# Redesigning a minibinder for a Paenibacillus YorD domain protein

The target is the bacteriophage SP-beta YorD domain-containing protein from Paenibacillus.

Target sequence: MKEAIKVNLDGFYIEPTLVADSVTGVFPITELPEKESASTDFSNTEKSNEPVTVGYMVAVEVPTGLYKPRWNFDLEEWVEGLTQQEIDALHQKQQEPASTTEMIGRQLVELKLQSMQQKNEIDSLKQQLANAQTSK

Starting minibinder: SDEREARRFARRLMRAIKRVEKTGDPEAVERLILLYYLYHRKYRDIILENPNLFDIFRKLFRALARAADRIERRRR

Folding the sequences together gives this model.
């Protein structure tokens, strides 16, 4: 099984899913229009069973480094969905020169979170090692 | 905050994925997949707008996919 990505009609990444390894390329995601098929207001087909495309499944791995992945249907590749202006705004928000107190507080929180993550990872690895030794 | 909650969920789910890889329980993998979708949809807006959180959830799903593939191979 491998990762495939559900995108909207504009190609923007929505959510991942799992598909068989043999699945490649881009497939429409269709839904039956149950509410529309109940109406006979302008079509003489008894029930419209024609699927409606609501998005696409892209069985192509998303490269790293994209802020907002978008599938380009013409180029058949993943592209950056943010403009450079939007990317610059994200970096400015992360590096905004706040007051001295706010800047120091932000850095302290980041260091604290980093330390907790490292400790949790170390504790998890120690537990896994201990479990592997005792499970035998 | 929603970001803190999403990060906490991601850490908990990663630990659960590693446990399921060891036990090889296919029903446990299916439950984790459903739980991933539930929380990914709950936090969709902040995940898609936050590159760091997006990377965390993407790595989480790849770990889940590897666990599912490994367990599927065991059943064959």
């Amino acid at each position: 099984m491998k990762e495939a990505i559900k995108v909207n009609l504009d190609g923007f990444y929505i959510e991942p899913t799992l598909v068989a390894d043999s699945v490649t390329g881009v497939f429409p995601i269709t839904e039956l229009p149950e509410k529309e098929s109940a109406s006979t207001d302008f079509s003489n087909t008894e029930k419209s069973n024609e699927p409606v495309t609501v998005g696409y499944m892209v069985a192509v791995e998303v490269p790293t480094g994209l802020y907002k992945p978008r599938w380009n249907f013409d180029l058949e590749e993943w592209v950056e969905g943010l403009t450079q202006q939007e990317i610059d705004a994200l970096h400015q928000k992360q590096q905004e020169p706040a007051s001295t107190t706010e800047m120091i507080g932000r850095q302290l929180v980041e260091l604290k979170l980093q330390s907790m993550q490292q400790k949790n990872e170390i504790d998890s690895l120690k537990q896994q090692l201990a479990n592997a030794q005792t499970s035998k | 905050s929603d970001e803190r909650e999403a990060r906490r969920f991601a850490r908990r789910l990663m630990r659960a994925i590693k446990r399921v890889e060891k036990t090889g329980d296919p029903e446990a993998v299916e439950r984790l997949i459903l739980l991933y979708y539930l929380y990914h949809r709950k936090y969709r807006d902040i995940i898609l707008e936050n590159p760091n959180l997006f990377d965390i959830f993407r790595k989480l799903f790849r770990a889940l996919a590897r666990a599912a593939d490994r367990i599927e191979r065991r059943r064959r």

Every structure and outcome here comes from computer prediction, and none from a laboratory measurement.

## Pro51→Val/Arg58→Leu

Both changes fall in the binder's third helix. Pro51 rests against the target's Tyr67, while Arg58 lies on the target's Val62 and hydrogen bonds to its backbone.

Predicted binding with Pro51→Val/Arg58→Leu worsens. The variant has no reliable placement on the target. Leucine cannot supply arginine's side-chain hydrogen bond, which may matter, but either change could be responsible. The starting design stays as the parent.

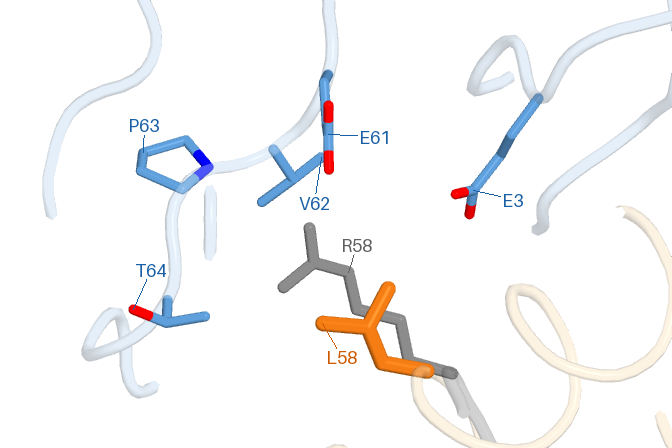
Arg58→Leu near the target's Glu3, Glu61 and Val62, with the old side chain gray, the new one orange and target residues blue. Each close-up shows one of several predicted models, with close polar atoms joined by dashes; the discussion ignores those that don't recur across predictions.

## Glu72→Phe

Glu72, toward the end of the binder's third helix, only grazes the target's Met1.

Should Glu72→Phe be made, recognition of the target is expected to deteriorate. No trustworthy bound arrangement emerges, so contacts cannot explain the result. Perhaps a large, greasy ring is poorly suited to this edge of the interface. The change is dropped.

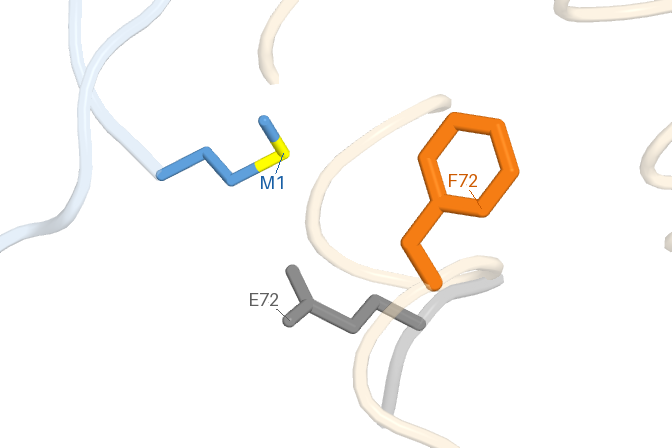
Glu72→Phe beside the target's Met1.

## Leu38→Lys

Let's talk about Leu38→Lys, in the binder's second helix, where the leucine has no lasting contact with the target.

It is predicted to help binding. The lysine makes no lasting contact either, so any benefit is presumably indirect, perhaps because a charged side chain suits this part of the helix. This design becomes the parent.

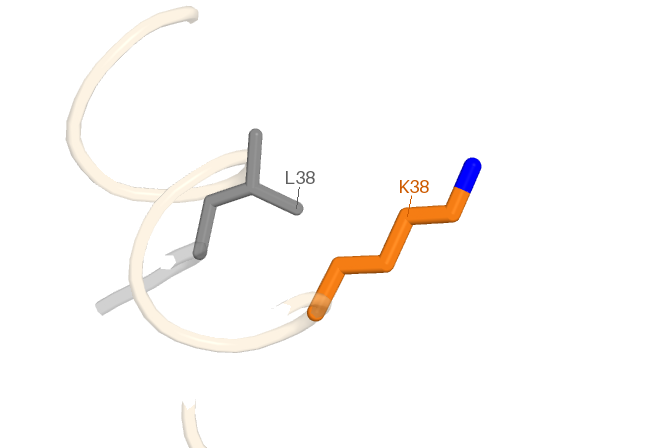
Leu38→Lys, with no target residue near enough to draw.

## His40→Tyr

His40 extends from the binder's second helix onto Glu15 and Pro16, in a strand of the target.

Modelled binding with His40→Tyr improves greatly. Tyrosine keeps those contacts and adds a hydrogen bond to the backbone of the target's Ile14, while the binder's Tyr37 now also leans on Glu15. The longer side chain seems to do two jobs, covering the strand with its ring and reaching the backbone with its hydroxyl. Tyr40 is carried forward.

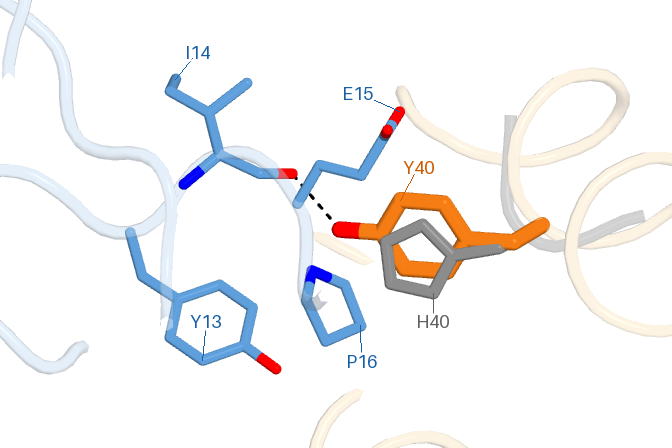
His40→Tyr against the target's Ile14, Glu15 and Pro16.

## Tyr40→Trp/Arg41→Tyr

The binder's Tyr40 bonds to the target's Ile14 backbone and covers Glu15 and Pro16. Its neighbor Arg41 forms a salt bridge with Glu15.

Should Tyr40→Trp/Arg41→Tyr be made, predicted recognition will deteriorate sharply. The binder shifts. Tryptophan still bonds to Ile14, but lies along the target's Tyr13, Ile14 and Glu15, leaving Pro16. Tyr41 offers Glu15 a neutral hydrogen bond in place of the charge pair. Added bulk, lost charge or both may be to blame, and the parent stands.

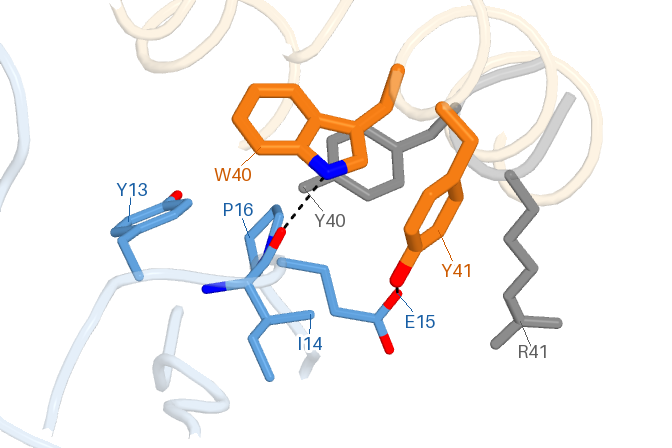
Tyr40→Trp/Arg41→Tyr along the target's Tyr13, Ile14, Glu15 and Pro16.

## Tyr40→Phe/Pro51→Val

Let's talk about Tyr40→Phe/Pro51→Val. In the parent, Tyr40 hydrogen bonds to the target's Ile14 backbone, and Pro51 touches the target's Tyr67.

The pair is predicted to hurt binding badly. Phe40 still covers the target's Glu15 and Pro16, and Val51 still meets Tyr67, but the Ile14 bond is gone and the binder's Tyr37 loses touch with Glu15. The missing hydroxyl is a plausible cause, though valine may contribute. Neither change is kept.

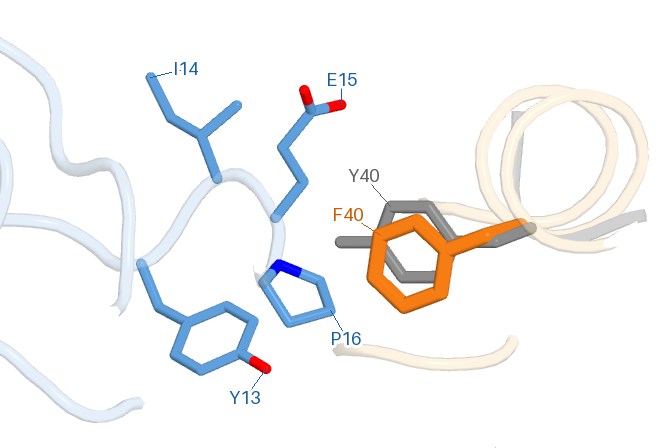
Tyr40→Phe beside the target's Ile14, Glu15 and Pro16.

## Tyr37→Phe/Arg41→Gln/Leu48→Tyr

All three positions belong to the binder's second helix. Tyr37 lies on the target's Glu15 and Pro16 and bonds to the Pro16 backbone, Arg41 pairs with Glu15, and Leu48 brushes the target's Tyr13 and Ile14.

Computed binding with Tyr37→Phe/Arg41→Gln/Leu48→Tyr worsens considerably, and the binder's position becomes uncertain. The changes remove a hydroxyl, remove a charge and add bulk along one strand, and their effects cannot be separated here. The parent stays.

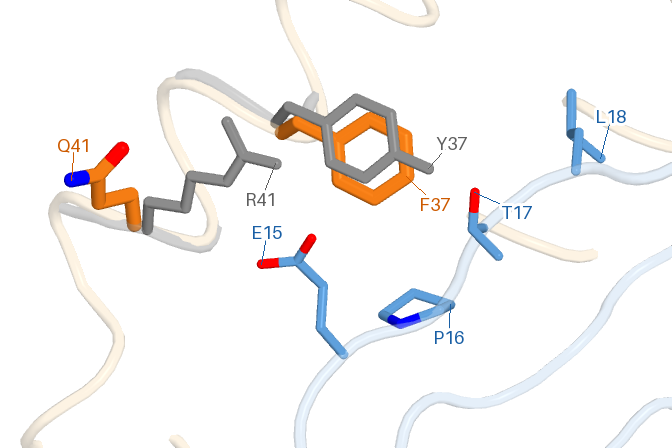
Tyr37→Phe and Arg41→Gln near the target's Glu15, Pro16 and Thr17.

## Glu21→Val

Glu21 sits in the binder's first helix and makes no consistent contact with the target.

Should Glu21→Val be made, predicted recognition will continue essentially unaltered. Valine also stays clear of the target, which probably explains the tolerance. A hydrogen bond appears elsewhere, from the binder's Arg62 to the target's Val62 backbone, without evident benefit. Glu21 is retained.

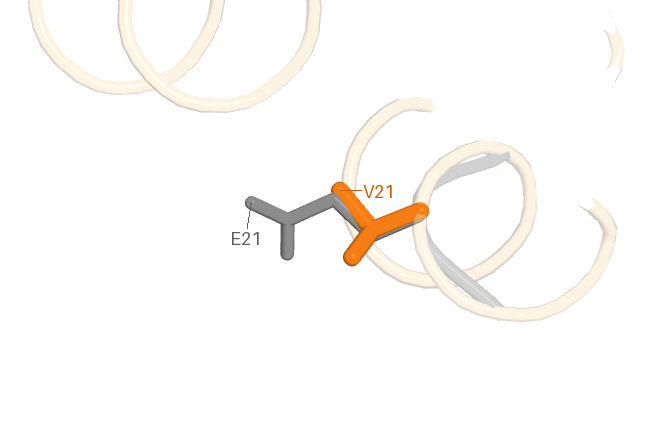
Glu21→Val, with no target residue within drawing range.

## Tyr37→Phe

Let's talk about Tyr37→Phe on its own. The binder's tyrosine covers the target's Glu15 and Pro16 and hydrogen bonds to the Pro16 backbone.

It makes little difference to predicted binding. Phenylalanine gives up the hydrogen bond but covers the same residues, suggesting that the ring does the useful work here. With no clear gain, the parent keeps tyrosine.

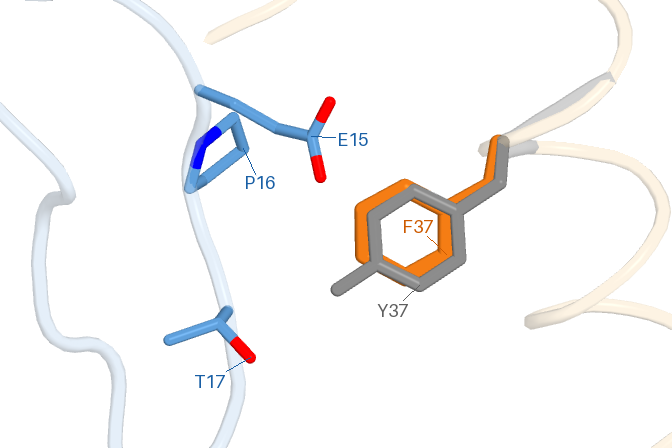
Tyr37→Phe over the target's Glu15, Pro16 and Thr17.

## Phe54→Ile

Phe54, in the binder's third helix, nestles against the target's Tyr13 and Pro69.

Predicted binding with Phe54→Ile worsens. Isoleucine holds on to Pro69 but loses Tyr13, and the binder moves so that its Leu48 and Arg58 meet Tyr13 instead. A shorter, branched side chain apparently cannot span this patch as a flat ring does. Phe54 stays.

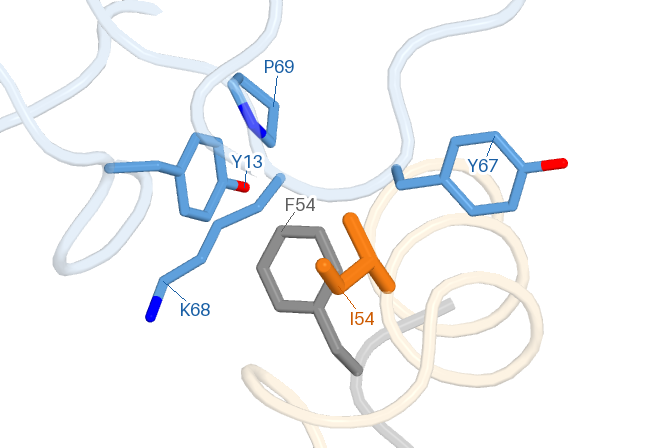
Phe54→Ile among the target's Tyr13, Tyr67 and Pro69.

## Ala65→Val/Asp69→Asn

Farther along the binder's third helix, Ala65 makes only glancing contact with the target's Met1 and Leu18. Asp69 hydrogen bonds to the Met1 backbone but sits near the target's Asp21, another negative charge.

Should Ala65→Val/Asp69→Asn be made, recognition is expected to improve. Valine reaches the target's Lys2 and Leu18, while asparagine keeps the backbone bond and settles against Met1. Snugger packing and relief of charge repulsion could each contribute. Both changes enter the parent.

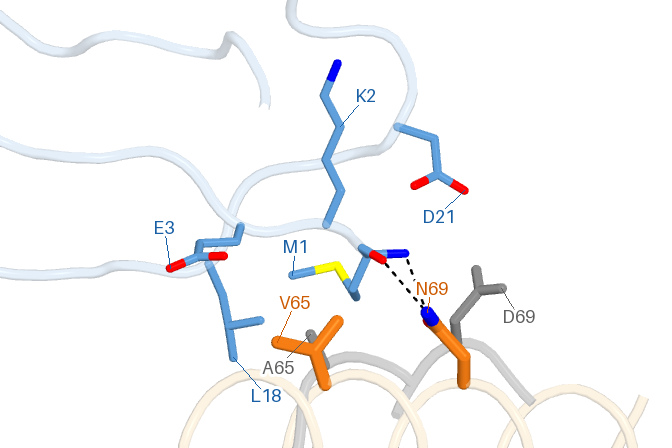
Ala65→Val/Asp69→Asn near the target's Met1, Lys2, Leu18 and Asp21.

## Val65→Phe

Let's talk about Val65→Phe, which replaces the binder's valine lying against the target's Lys2 and Leu18.

It hurts binding in the prediction. Phenylalanine touches the target's Glu3 and Leu18, while the binder's Ile33 loses its own contact with Leu18. The site seems to have room for a modest side chain, whereas a ring may crowd out a neighbor. Val65 remains.

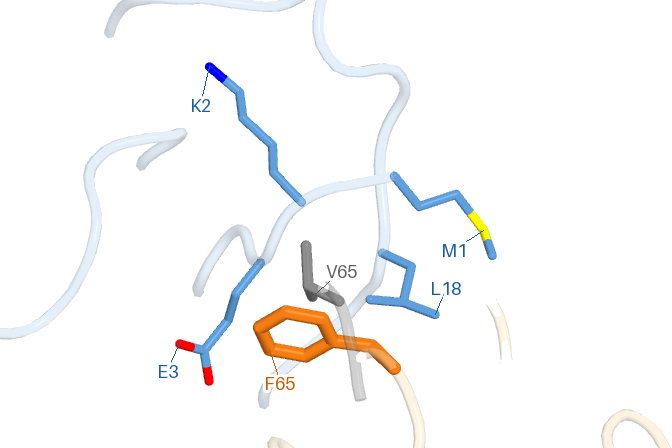
Val65→Phe beside the target's Lys2, Glu3 and Leu18.

## Arg41→Lys

The binder's Arg41 forms a salt bridge with the target's Glu15.

Modelled binding with Arg41→Lys worsens. Lysine carries the same charge but hardly reaches Glu15, and the binder's Tyr37 also slips off that residue. In this parent, arginine's longer reach and broader charged tip probably make the pairing possible. The change is set aside.

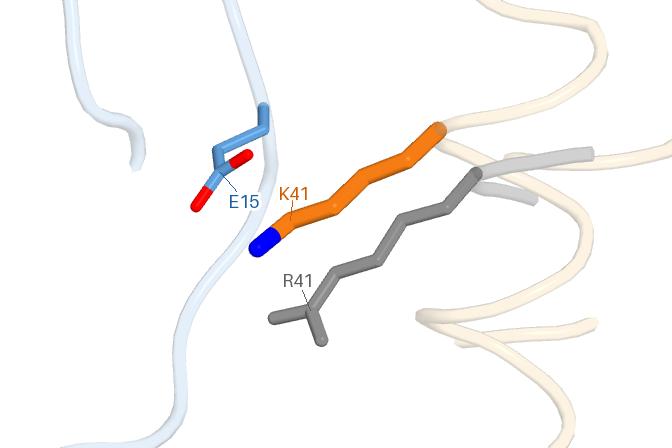
Arg41→Lys near the target's Glu15.

## Tyr37→Phe/Arg41→Lys/Asp55→Leu

The binder's Tyr37 covers the target's Glu15 and Pro16 and bonds to the Pro16 backbone, while Arg41 pairs with Glu15. Asp55, in the third helix, has no stable partner on the target.

Should Tyr37→Phe/Arg41→Lys/Asp55→Leu be made, predicted recognition will improve. Leu55 settles onto the target's Gly65 and Tyr67, Phe37 lies along Pro16, Thr17 and Leu18, and Lys41 again scarcely meets Glu15. Elsewhere, the binder's Phe54 gains contact with Tyr67, its Asn52 bonds to the target's Gln94, and its Arg58 trades the Val62 backbone bond for a salt bridge with the target's Glu3.

Separately, in earlier parents, Tyr37→Phe is neutral and Arg41→Lys is unfavorable. That points to Leu55's new hydrophobic contact as the likely benefit, although it is never tried alone and the changes may cooperate. All three are carried forward.

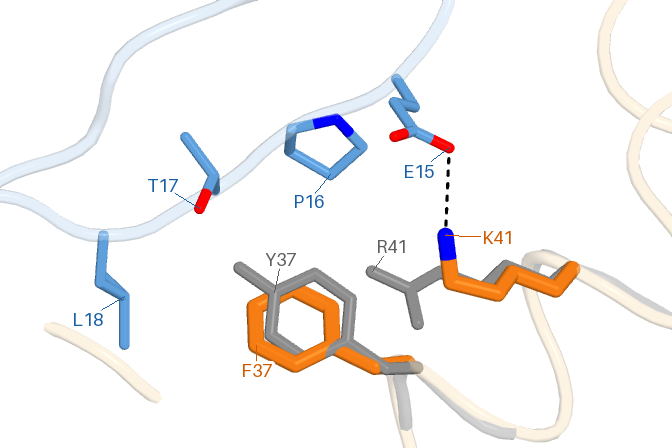
Tyr37→Phe and Arg41→Lys along the target's Glu15, Pro16, Thr17 and Leu18.

## Asn52→Val

Let's talk about Asn52→Val. The binder's asparagine hydrogen bonds to Gln94, in a helix of the target.

It leaves predicted binding about the same. Valine only skims Gln94, and the binder's Phe37 loses contact with the target's Leu18. The Gln94 bond appears dispensable, perhaps because water can satisfy these polar groups just as well. The parent keeps Asn52.

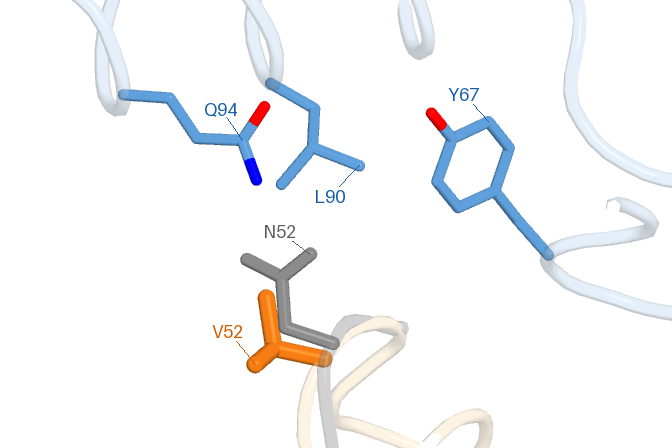
Asn52→Val near the target's Tyr67, Leu90 and Gln94.

## Phe54→Ala/Arg62→Ser/Asn69→Met

These changes run along the binder's third helix. Phe54 contacts the target's Tyr13, Tyr67 and Pro69, Arg62 rests on Thr64, and Asn69 bonds to the Met1 backbone.

Computed binding with Phe54→Ala/Arg62→Ser/Asn69→Met worsens dramatically. Ala54 has no lasting contact, Ser62 just brushes the target's Glu3, and Met69 grazes Met1 without the bond. The binder's Leu55 also leaves Tyr67. Losing the Phe54 ring probably contributes, given the isoleucine result, but the other changes may share the cost. None is kept.

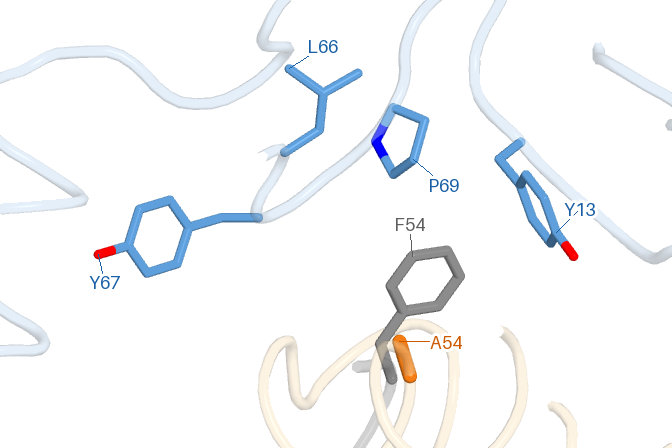
Phe54→Ala facing the target's Tyr13, Tyr67 and Pro69.

## Arg58→Lys

The binder's Arg58 now forms a salt bridge with the target's Glu3, hydrogen bonds to Tyr13, and lies against Tyr13 and Val62.

Should Arg58→Lys be made, recognition is predicted to deteriorate steeply. Lysine stays on Val62 and bonds to the target's Pro63 backbone, but loses both Glu3 and Tyr13. The binder's Phe37 also comes away from Pro16 and Leu18. Charge alone seems insufficient, probably because arginine's flat, forked tip can serve several partners at once. Arg58 stays.

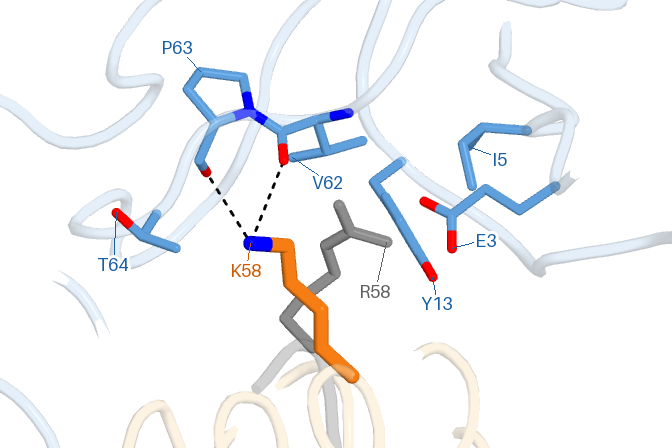
Arg58→Lys among the target's Glu3, Tyr13, Val62 and Pro63.

## Tyr40→Met/Arg58→Ile

Let's talk about Tyr40→Met/Arg58→Ile. The binder's Tyr40 bonds to the target's Ile14 backbone and covers Glu15 and Pro16, while Arg58 engages Glu3, Tyr13 and Val62.

The pair is predicted to hurt binding severely, leaving no dependable model of the complex. Neither replacement can donate a side-chain hydrogen bond, so two polar anchors are presumably lost together, with their shares unknown. The parent is unchanged.

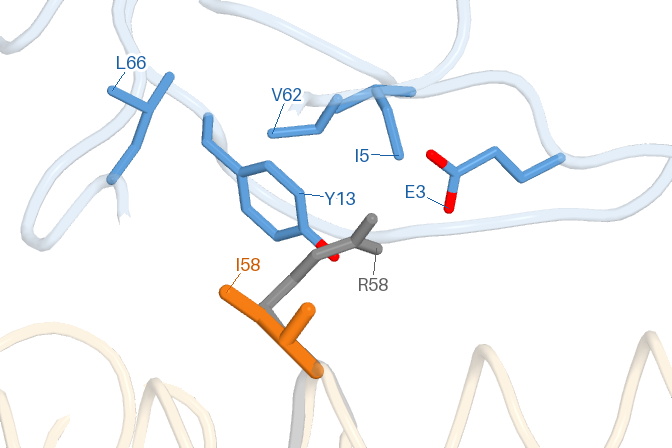
Arg58→Ile near the target's Glu3, Tyr13 and Val62.

## What this target wants from a binder

The best design carries Tyr37→Phe/Leu38→Lys/His40→Tyr/Arg41→Lys/Asp55→Leu/Ala65→Val/Asp69→Asn. Its interface is modelled with confidence, and its predicted binding is far better than the starting design's.

Final sequence: SDEREARRFARRLMRAIKRVEKTGDPEAVERLILLYFKYYKKYRDIILENPNLFLIFRKLFRALVRAANRIERRRR

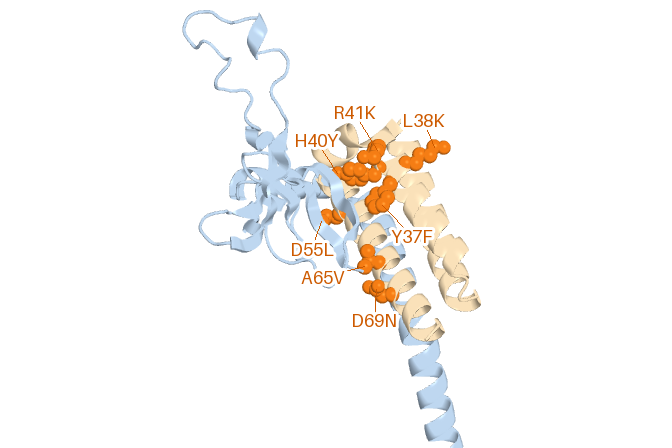
The final complex, with the target pale blue, the binder pale orange and the changed side chains as orange spheres.

On the binder's second helix, the predictions favor aromatic rings over the target's strand from Ile14 to Leu18. Position 40 does best with tyrosine, which also bonds to the backbone, while position 37 accepts tyrosine or phenylalanine. The binder's Arg44 pairs with the target's Glu15. At position 41, arginine beats lysine in a direct comparison, even though the best design carries lysine.

On the third helix, they favor phenylalanine at 54 against the target's Tyr13, Tyr67 and Pro69, and arginine at 58 between its Glu3 and Tyr13. The binder's Pro51, Leu55 and Phe61 supply the surrounding hydrophobic contact, though Phe61 is never varied. Valine at 65 and neutral asparagine at 69 are favored as a pair, although only Asn69 holds a steady contact in the final model. Away from the interface, lysine is preferred to leucine at 38.

The predictions argue against shrinking Phe54, swapping Arg58 even for lysine, and placing phenylalanine at 65 or 72. Every design that replaces Tyr40 or Pro51 also fares worse, though always with another change alongside.